The target is an HK97 gp10 family phage protein from Actinomycetes, or possibly one domain of it.

Target sequence: MTEWSFEAQMQAVEALSDACARWMRSAHVEEMSIEVQAVGTRAGVRSRALRSSGLMRRGGWEDNIVPREVVEPAVKVRIAMARPGGGAWTRGVFTMNKQDYQLISDFDYDHEPVLNPPYTPEDVAQELQLFPATPKRPRNG

Starting binder, a 79-residue minibinder: MTNEEKRKKVKRIKNAINDAFQRLKIEFADTPYEATIKIEEEGGNAPFRVKLSVETDNEDLEEAVKEIYETVKEVLEKM

The two are predicted to dock like this:
């Protein structure tokens, strides 16, 4: 098991960025978002994409049309960022729009993940075993 | 690599730096510090310049920031 490295994090994010941009161009998508909520080995993924309008089609946001080859890199970003010593974010949101094709990330390390079925104490125990959080310093100490 | 492709890659590197600093804030939550890494374009066909500023008494934090800095320099030199 390797320690976290900035290079590994960059490679994972670059892979996600490239997958998003490629799919948005081919699918005529104007904006997309991917939300990953995770604890332990469990991850729930929700995605949305804004389709362009056409002559025979109204545009609009559509849920869960982002393909697996784009969604899976998003989950891998958490793995790349969750090496020992740093803790693991429990909610990550990735967005991109066609104006500049720049990936924007928003990570929350304190979010209570919403999973179906709900996460359990066993999932939390797996999280602590797999991705130990940095211990908080004692107060008054 | 074209200049446009270089600028896009630099923007992704800047975003990765920001994400790594967020992680450092979690890891070193009880340690006051200041750290920045800036990437500057030197104009024309000149390479990018990377500037580091870190102020802390914590050796582990300083080492982590310097590792990010050295990795960024190496990536930009290969462009």
């Amino acid at each position: 098991m390797t320690e976290w490295s900035f290079e590994a994090q960059m490679q994972a994010v670059e892979a996600l960025s490239d997958a998003c941009a490629r799919w948005m161009r081919s699918a005529h998508v104007e904006e997309m978002s991917i939300e990953v909520q995770a604890v332990g080995t469990r991850a729930g993924v929700r995605s949305r994409a804004l389709r362009s309008s056409g002559l025979m089609r109204r545009g609009g946001w559509e849920d869960n049309i982002v393909p697996r080859e784009v969604v899976e890199p998003a989950v891998k970003v958490r793995i790349a960022m969750a090496r020992p010593g740093g803790g693991a974010w429990t909610r990550g949101v990735f967005t991109m729009n066609k104006q500049d094709y720049q990936l924007i990330s928003d990570f929350d390390y304190d979010h209570e993940p919403v999973l179906n079925p709900p996460y359990t104490p066993e999932d939390v125990a797996q999280e602590l075993q797999l991705f130990p959080a940095t211990p908080k310093r004692p107060r008054n100490g | 690599m074209t200049n446009e492709e270089k600028r896009k890659k630099v923007k992704r590197i800047k975003n990765a730096i920001n994400d790594a600093f967020q992680r450092l804030k979690i890891e070193f939550a009880d340690t006051p510090y200041e750290a920045t890494i800036k990437i500057e374009e030197e104009g024309g066909n000149a390479p990018f310049r990377v500037k580091l500023s870190v102020e802390t008494d914590n050796e582990d934090l300083e080492e982590a920031v310097k590792e990010i800095y050295e990795t960024v320099k190496e990536v930009l030199e290969k462009m």

The site spans the target's W4 and F6, a helical face running from Q9 to D18, the stretch from M81 to G86, and a strand with flanking loops from D100 to Y109. All structures and outcomes here are computed, and none comes from an experiment. Replacements are always in the binder, and each variant is built on and compared with the current lead, initially the starting binder.

Is the E27→R variant predicted to be a stronger binder?

Result: No, far weaker. Binder E27 rests against target G85, whereas the arginine variant has no reliable pose. Reversing the charge may be unfavorable so near target R83.

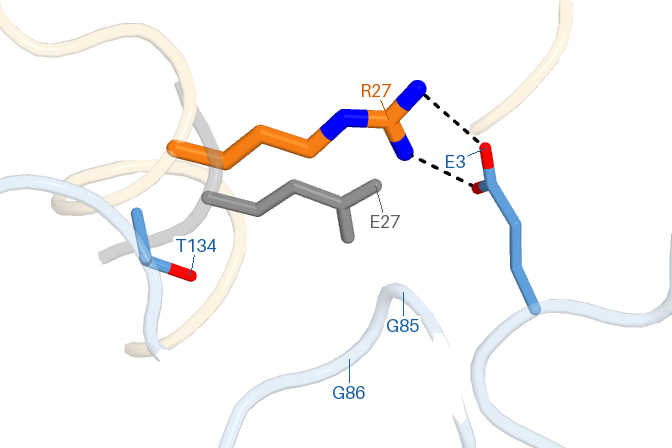
E27→R near target G85 and G86, with the old side chain gray, the new one orange and target residues blue. The close-ups each come from a single predicted structure, whose polar contacts are dashed; the text counts only contacts that most of the models share.

Would you keep the A16→L + I17→F + T31→Y + E67→F variant or drop it?

Result: Drop it; predicted binding suffers badly. In the lead, A16 and I17 both lie against target F6, E67 grazes it, and T31 has no lasting contact. The variant cannot be placed with confidence, and no single replacement can be blamed.

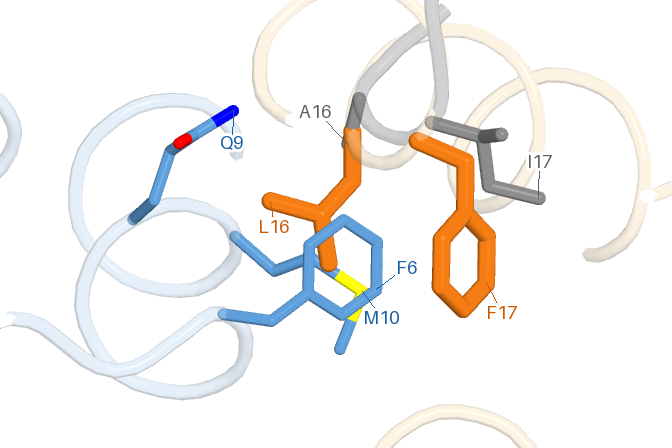
A16→L and I17→F, overlaid on the earlier pose, with target F6, Q9 and M10.

Is the interaction with the target likely to be reinforced by R23→Q + A64→I?

Result: Yes, likely reinforced greatly, and this becomes the current lead. Where R23 only skimmed the target, Q23 hydrogen-bonds to the backbone of target M81 and G87 and lies against R83 and Y109. I64 reaches target W4 and R83, which alanine did not. Removing a positive charge beside R83 and adding nonpolar surface may both help.

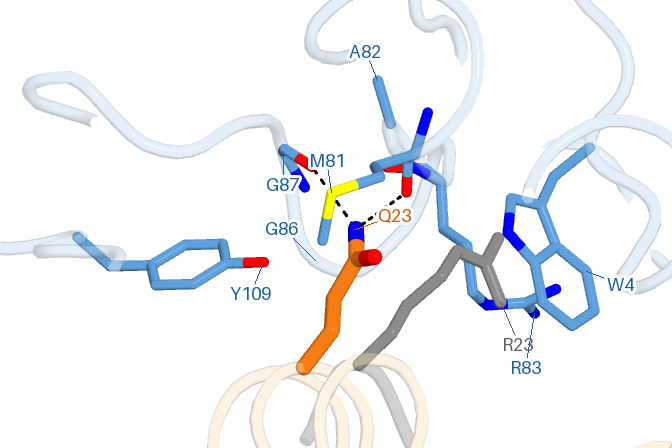
R23→Q among target M81, R83, G87 and Y109.

Following E67→D + T71→R, how does the binder compare with the current lead?

Result: It is predicted to bind comparably, so the lead stands. R71 gains a salt bridge with target E7 but gives up threonine's contact with target F6, while the shorter D67 loses a faint contact. Gains and losses may cancel.

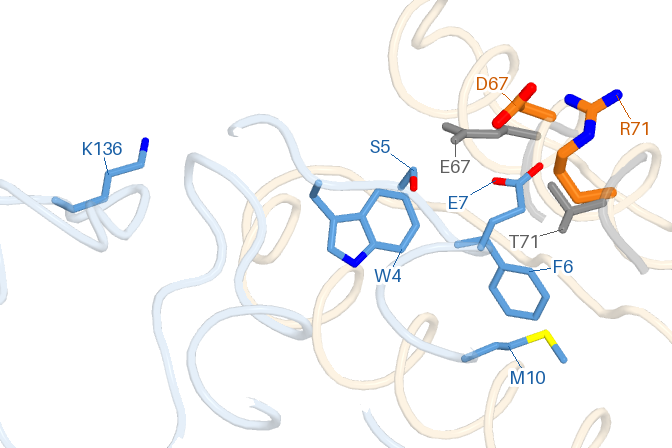
T71→R and E67→D near target W4, F6 and E7.

Does I17→M + Q22→T + E27→Y + E67→D reduce the binder's predicted affinity?

Result: Yes, it seems to fall sharply. M17 still meets target F6, and D67 remains peripheral. However, T22 lacks glutamine's hydrogen bond to the backbone of target F107, and Y27 forfeits the lead's salt bridge with target R83. Binder Q23 also loses its backbone bonds, so several polar losses plausibly add up.

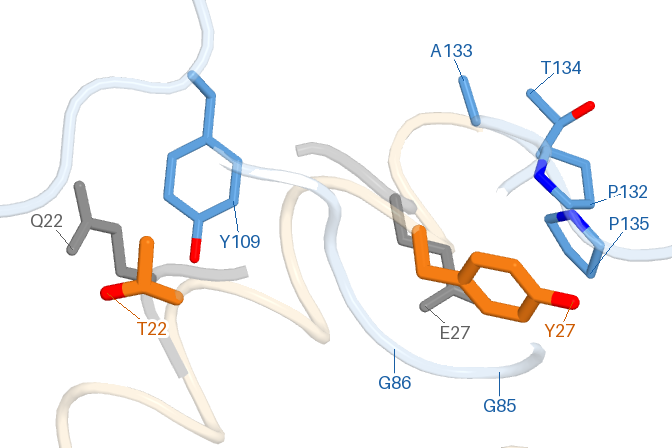
E27→Y and Q22→T with target G85, Y109 and T134.

In what direction, if any, would R12→K + A20→H + Q23→S + E59→Q move predicted binding?

Result: Steeply downward. No dependable pose emerges. Histidine may crowd target F6 where A20 sat, and serine may be too short for the hydrogen bonds of Q23. In the lead, R12 pairs with target E14 and E59 has no steady partner.

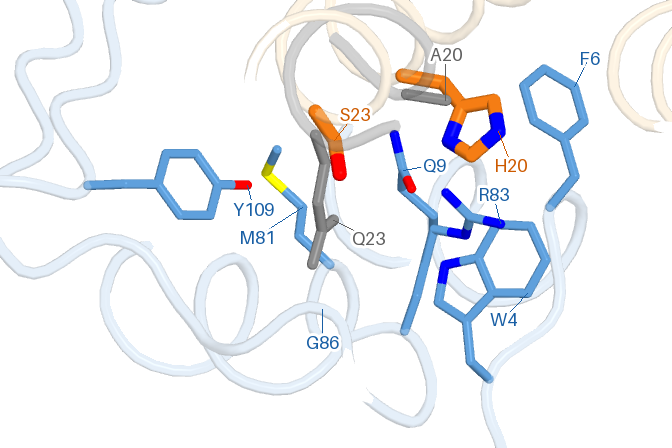
Q23→S and A20→H near target F6, M81 and R83.

Is the D19→E + Q22→G + E59→D + I68→R variant expected to be a stronger binder?

Result: No, much weaker, and its placement is uncertain. Binder D19 and Q22 had both engaged target F107, and I68 had covered target W4 and F6. Removing the glutamine side chain and pushing a charge against aromatic rings are both plausible causes.

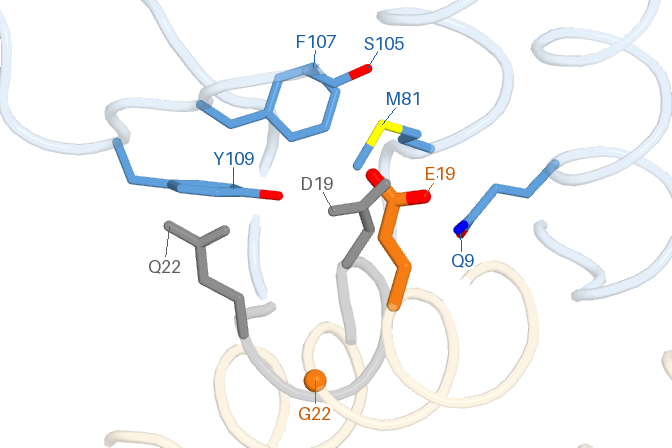
D19→E and Q22→G, overlaid on the earlier pose, near target F107 and Y109.

Would you keep the I17→N variant or drop it?

Result: Drop it; predicted binding suffers severely. I17 touches target F6, and with asparagine no trustworthy pose remains. The position probably needs a nonpolar side chain, either for that contact or to support the binder's own fold.

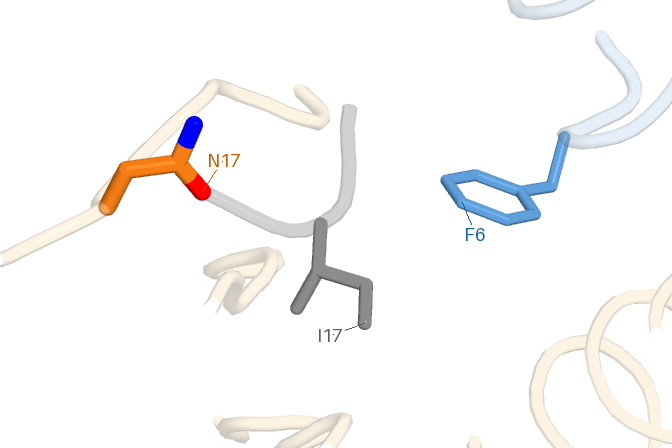
I17→N, overlaid on the earlier pose, beside target F6.

Is the interaction likely to be reinforced by Q23→M?

Result: Yes, likely reinforced, making this the current lead. Methionine gives up the hydrogen bonds to the backbone of target M81 and G87, stays against R83 and reaches W4. A flexible nonpolar chain apparently suits this spot better than an amide.

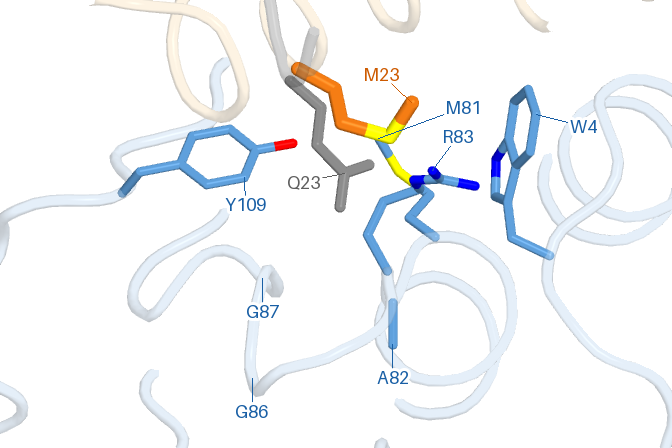
Q23→M among target W4, M81, R83 and Y109.

Following R12→K, how does the binder compare with the current lead?

Result: It is expected to bind comparably, and the lead is unchanged. In this lead R12 only brushes the target, whereas K12 lies along target E14 and S17 and pairs with D18. Binder I17 and Q22 lose contact with target F6 and Y109, respectively, perhaps offsetting the gain.

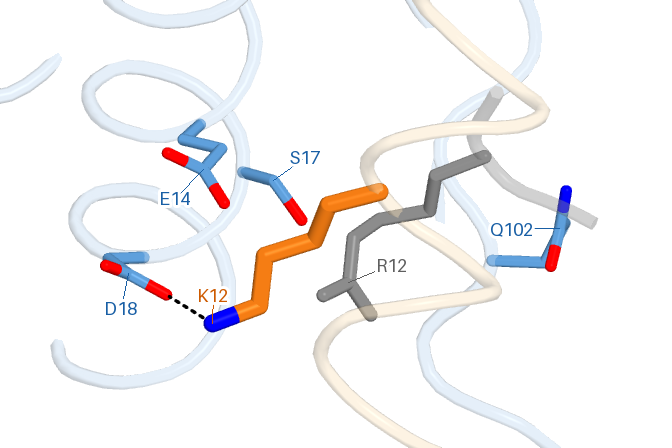
R12→K near target E14, S17 and D18.

Does I26→V + E59→P reduce the binder's predicted affinity?

Result: No, it seems steady, and neither replacement is carried forward. The smaller V26 still reaches target Y109, and position 59 stays clear of the target with either residue.

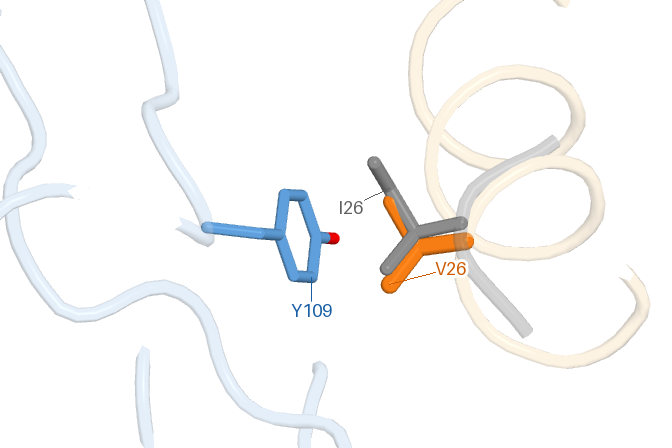
I26→V beside target Y109.

In what direction, if any, would K8→L + I17→W + A20→L + I68→V move predicted binding?

Result: Far downward. W17 hardly reaches target F6, V68 loses target W4, and L8 gives up a faint contact with target Q102. L20 adds contact with W4, but binder M23 loses it. Reshaping the side chains around these two rings may spoil their fit.

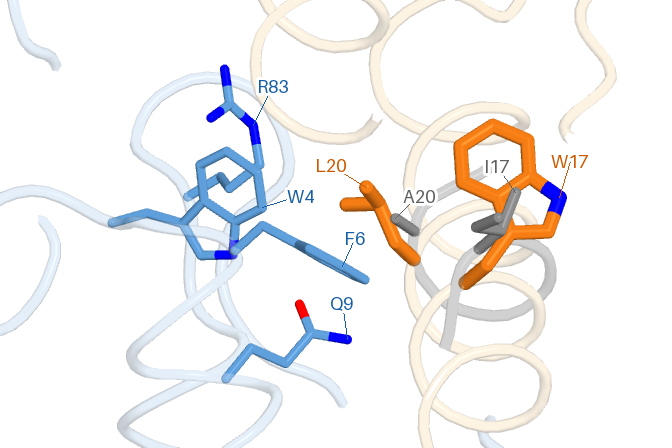
A20→L and I17→W around target W4 and F6.

Is the E74→K variant predicted to be a stronger binder?

Result: No, it binds about as well in the model, so the lead stays. Neither side chain holds a contact with the target, which probably explains why the charge reversal matters so little.

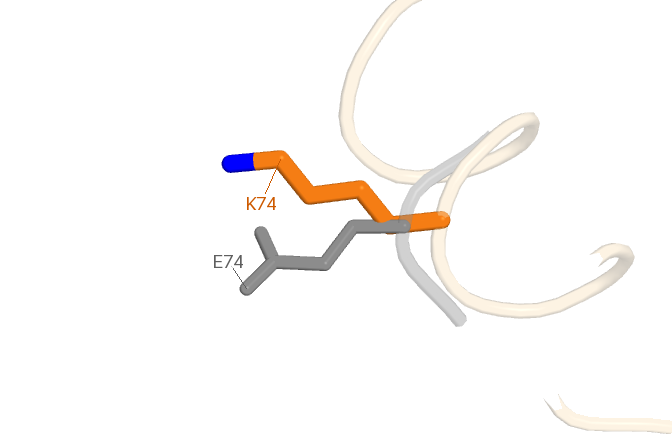
E74→K, with no target residue close enough to be drawn.

Would you keep the A16→F + I64→V variant or drop it?

Result: Either way; predicted binding hardly shifts, and the lead is retained. F16 extends alanine's reach from target F6 and M10 to V13 and E14, so a large side chain fits here. V64 keeps target W4 but loses R83, possibly cancelling a gain.

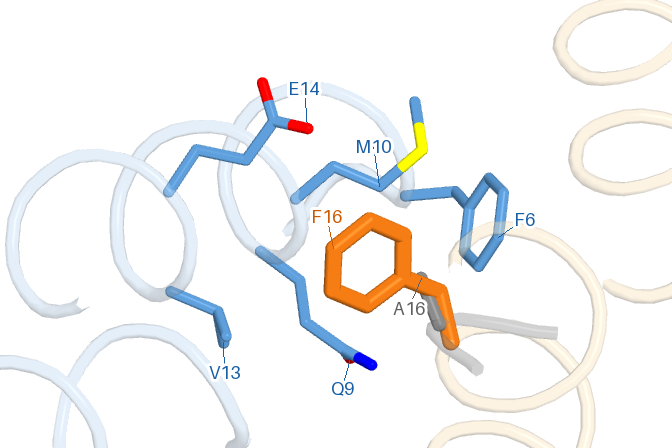
A16→F with target F6, M10, V13 and E14.

Is the interaction likely to be reinforced by D19→N + E27→Q + E59→G + V75→I?

Result: No, likely undermined. N19 adds contact with target M81, I75 settles against target F6 and M10, and G59 touches nothing. Q27 offers target R83 only a hydrogen bond in place of a salt bridge, which may contribute, as may binder I64 slipping off target W4.

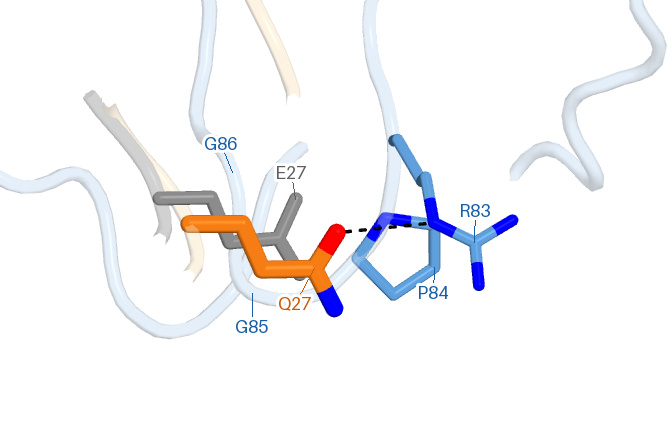
E27→Q beside target R83, G85 and G86.

Following I68→L, how does the binder compare with the current lead?

Result: It is predicted to bind far worse. Leucine keeps target F6 but loses W4, while binder A20 parts from F6 and I64 from W4. The two side chains are isomers, so the position of the branch appears to matter to the whole cluster.

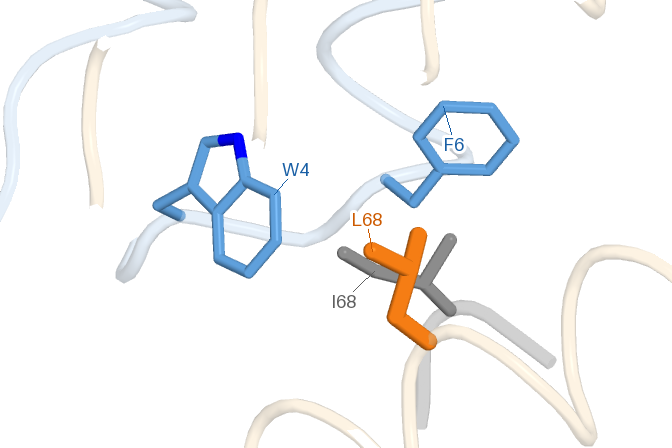
I68→L beside target W4 and F6.

Does M23→Y + I26→A reduce the binder's predicted affinity?

Result: Yes, it seems to drop greatly. Y23 lies against target R83 and Y109 but misses W4, and A26 still meets Y109. Binder E27 loses its salt bridge and I64 its hold on target W4, suggesting that the rigid ring disturbs its neighbors.

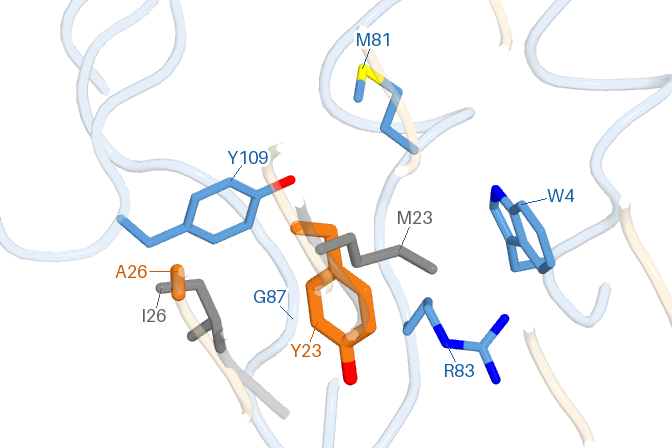
M23→Y and I26→A near target W4, R83 and Y109.

In what direction, if any, would R12→K + A16→M + I26→A + D60→E move predicted binding?

Result: Upward, and this becomes the current lead. K12 pairs with target D18 and makes a backbone hydrogen bond with Q102. M16 leaves target F6 to spread over M10, V13 and E14, while A26 keeps target Y109. The longer E60 forms a salt bridge with target R83 that aspartate did not. R12→K alone changed little, and the credit cannot be assigned to one replacement.

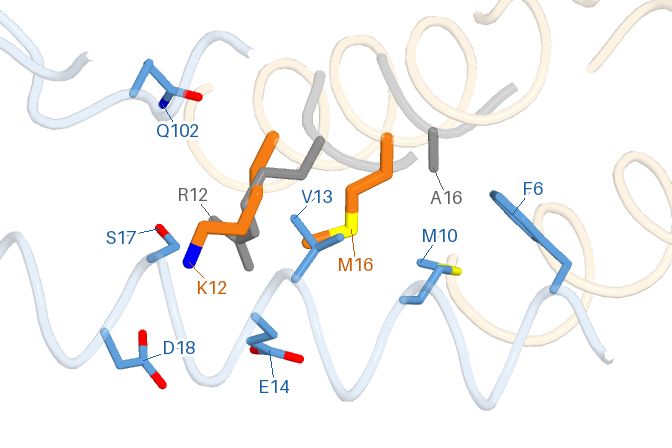
A16→M and R12→K with target M10, V13, E14, D18 and Q102.

Is the N15→Y + M23→W variant expected to be a stronger binder?

Result: No, far weaker. Y15 trades a hydrogen bond to target Q102 for packing against Q102 and I104. W23 keeps target W4, M81 and R83 and bonds to the M81 backbone, but loses Y109. Binder K8 and K12 lose their polar links, so the added bulk may displace the first helix.

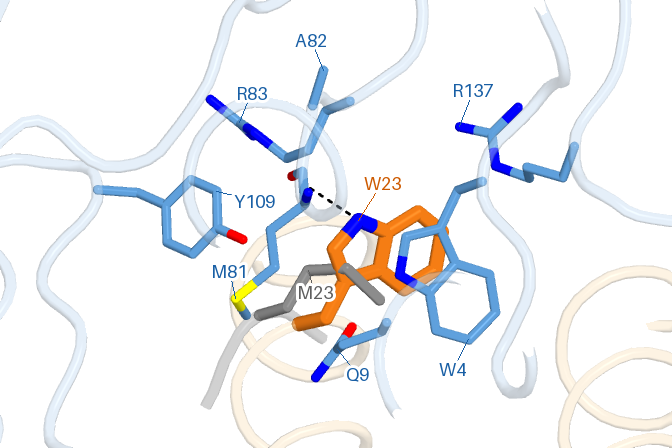
M23→W among target W4, M81, R83 and Y109.

The best design overall carries R12→K + A16→M + R23→M + I26→A + D60→E + A64→I. It is predicted to bind far better than the starting binder, with a confidently modelled interface.

Final sequence: MTNEEKRKKVKKIKNMINDAFQMLKAEFADTPYEATIKIEEEGGNAPFRVKLSVETDNEELEEIVKEIYETVKEVLEKM

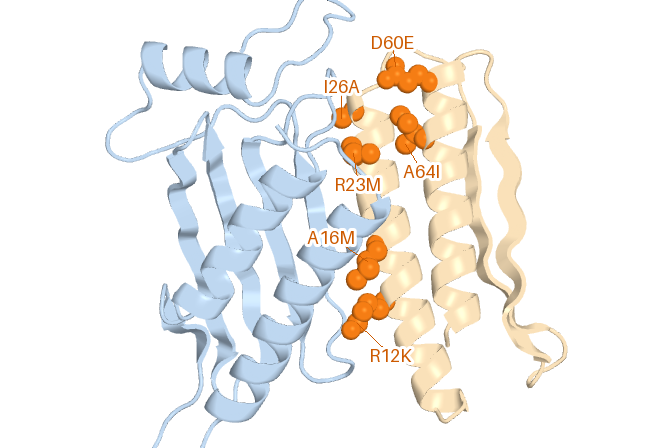
The final complex, with the target pale blue, the binder pale orange and side chains that differ from the start as orange spheres.

The predictions favor a closely fitted nonpolar surface around target W4 and F6, supplied by binder A20, M23, I64 and I68. Methionine is preferred at 23 and isoleucine at 68. I17 is also worth keeping, although it no longer packs against F6. Position 16 has room for a larger nonpolar side chain over target M10 and V13, and alanine suffices at 26 against target Y109.

Around this patch, the favored design sets acidic E27 and E60 against target R83, and basic K11 and K12 against target D100 and D18. Binder N15 hydrogen-bonds to target Q102, and Q22 to the backbone of target S105 and F107, while D19 rests against F107.

The predictions argue most directly against arginine at 27, asparagine at 17 and leucine at 68. Aromatic rings at 23, larger residues at 20 and shorter ones at 22 also look risky, though each was tried only alongside other replacements. Positions 59 and 74 make no steady contact with the target and appear to offer little.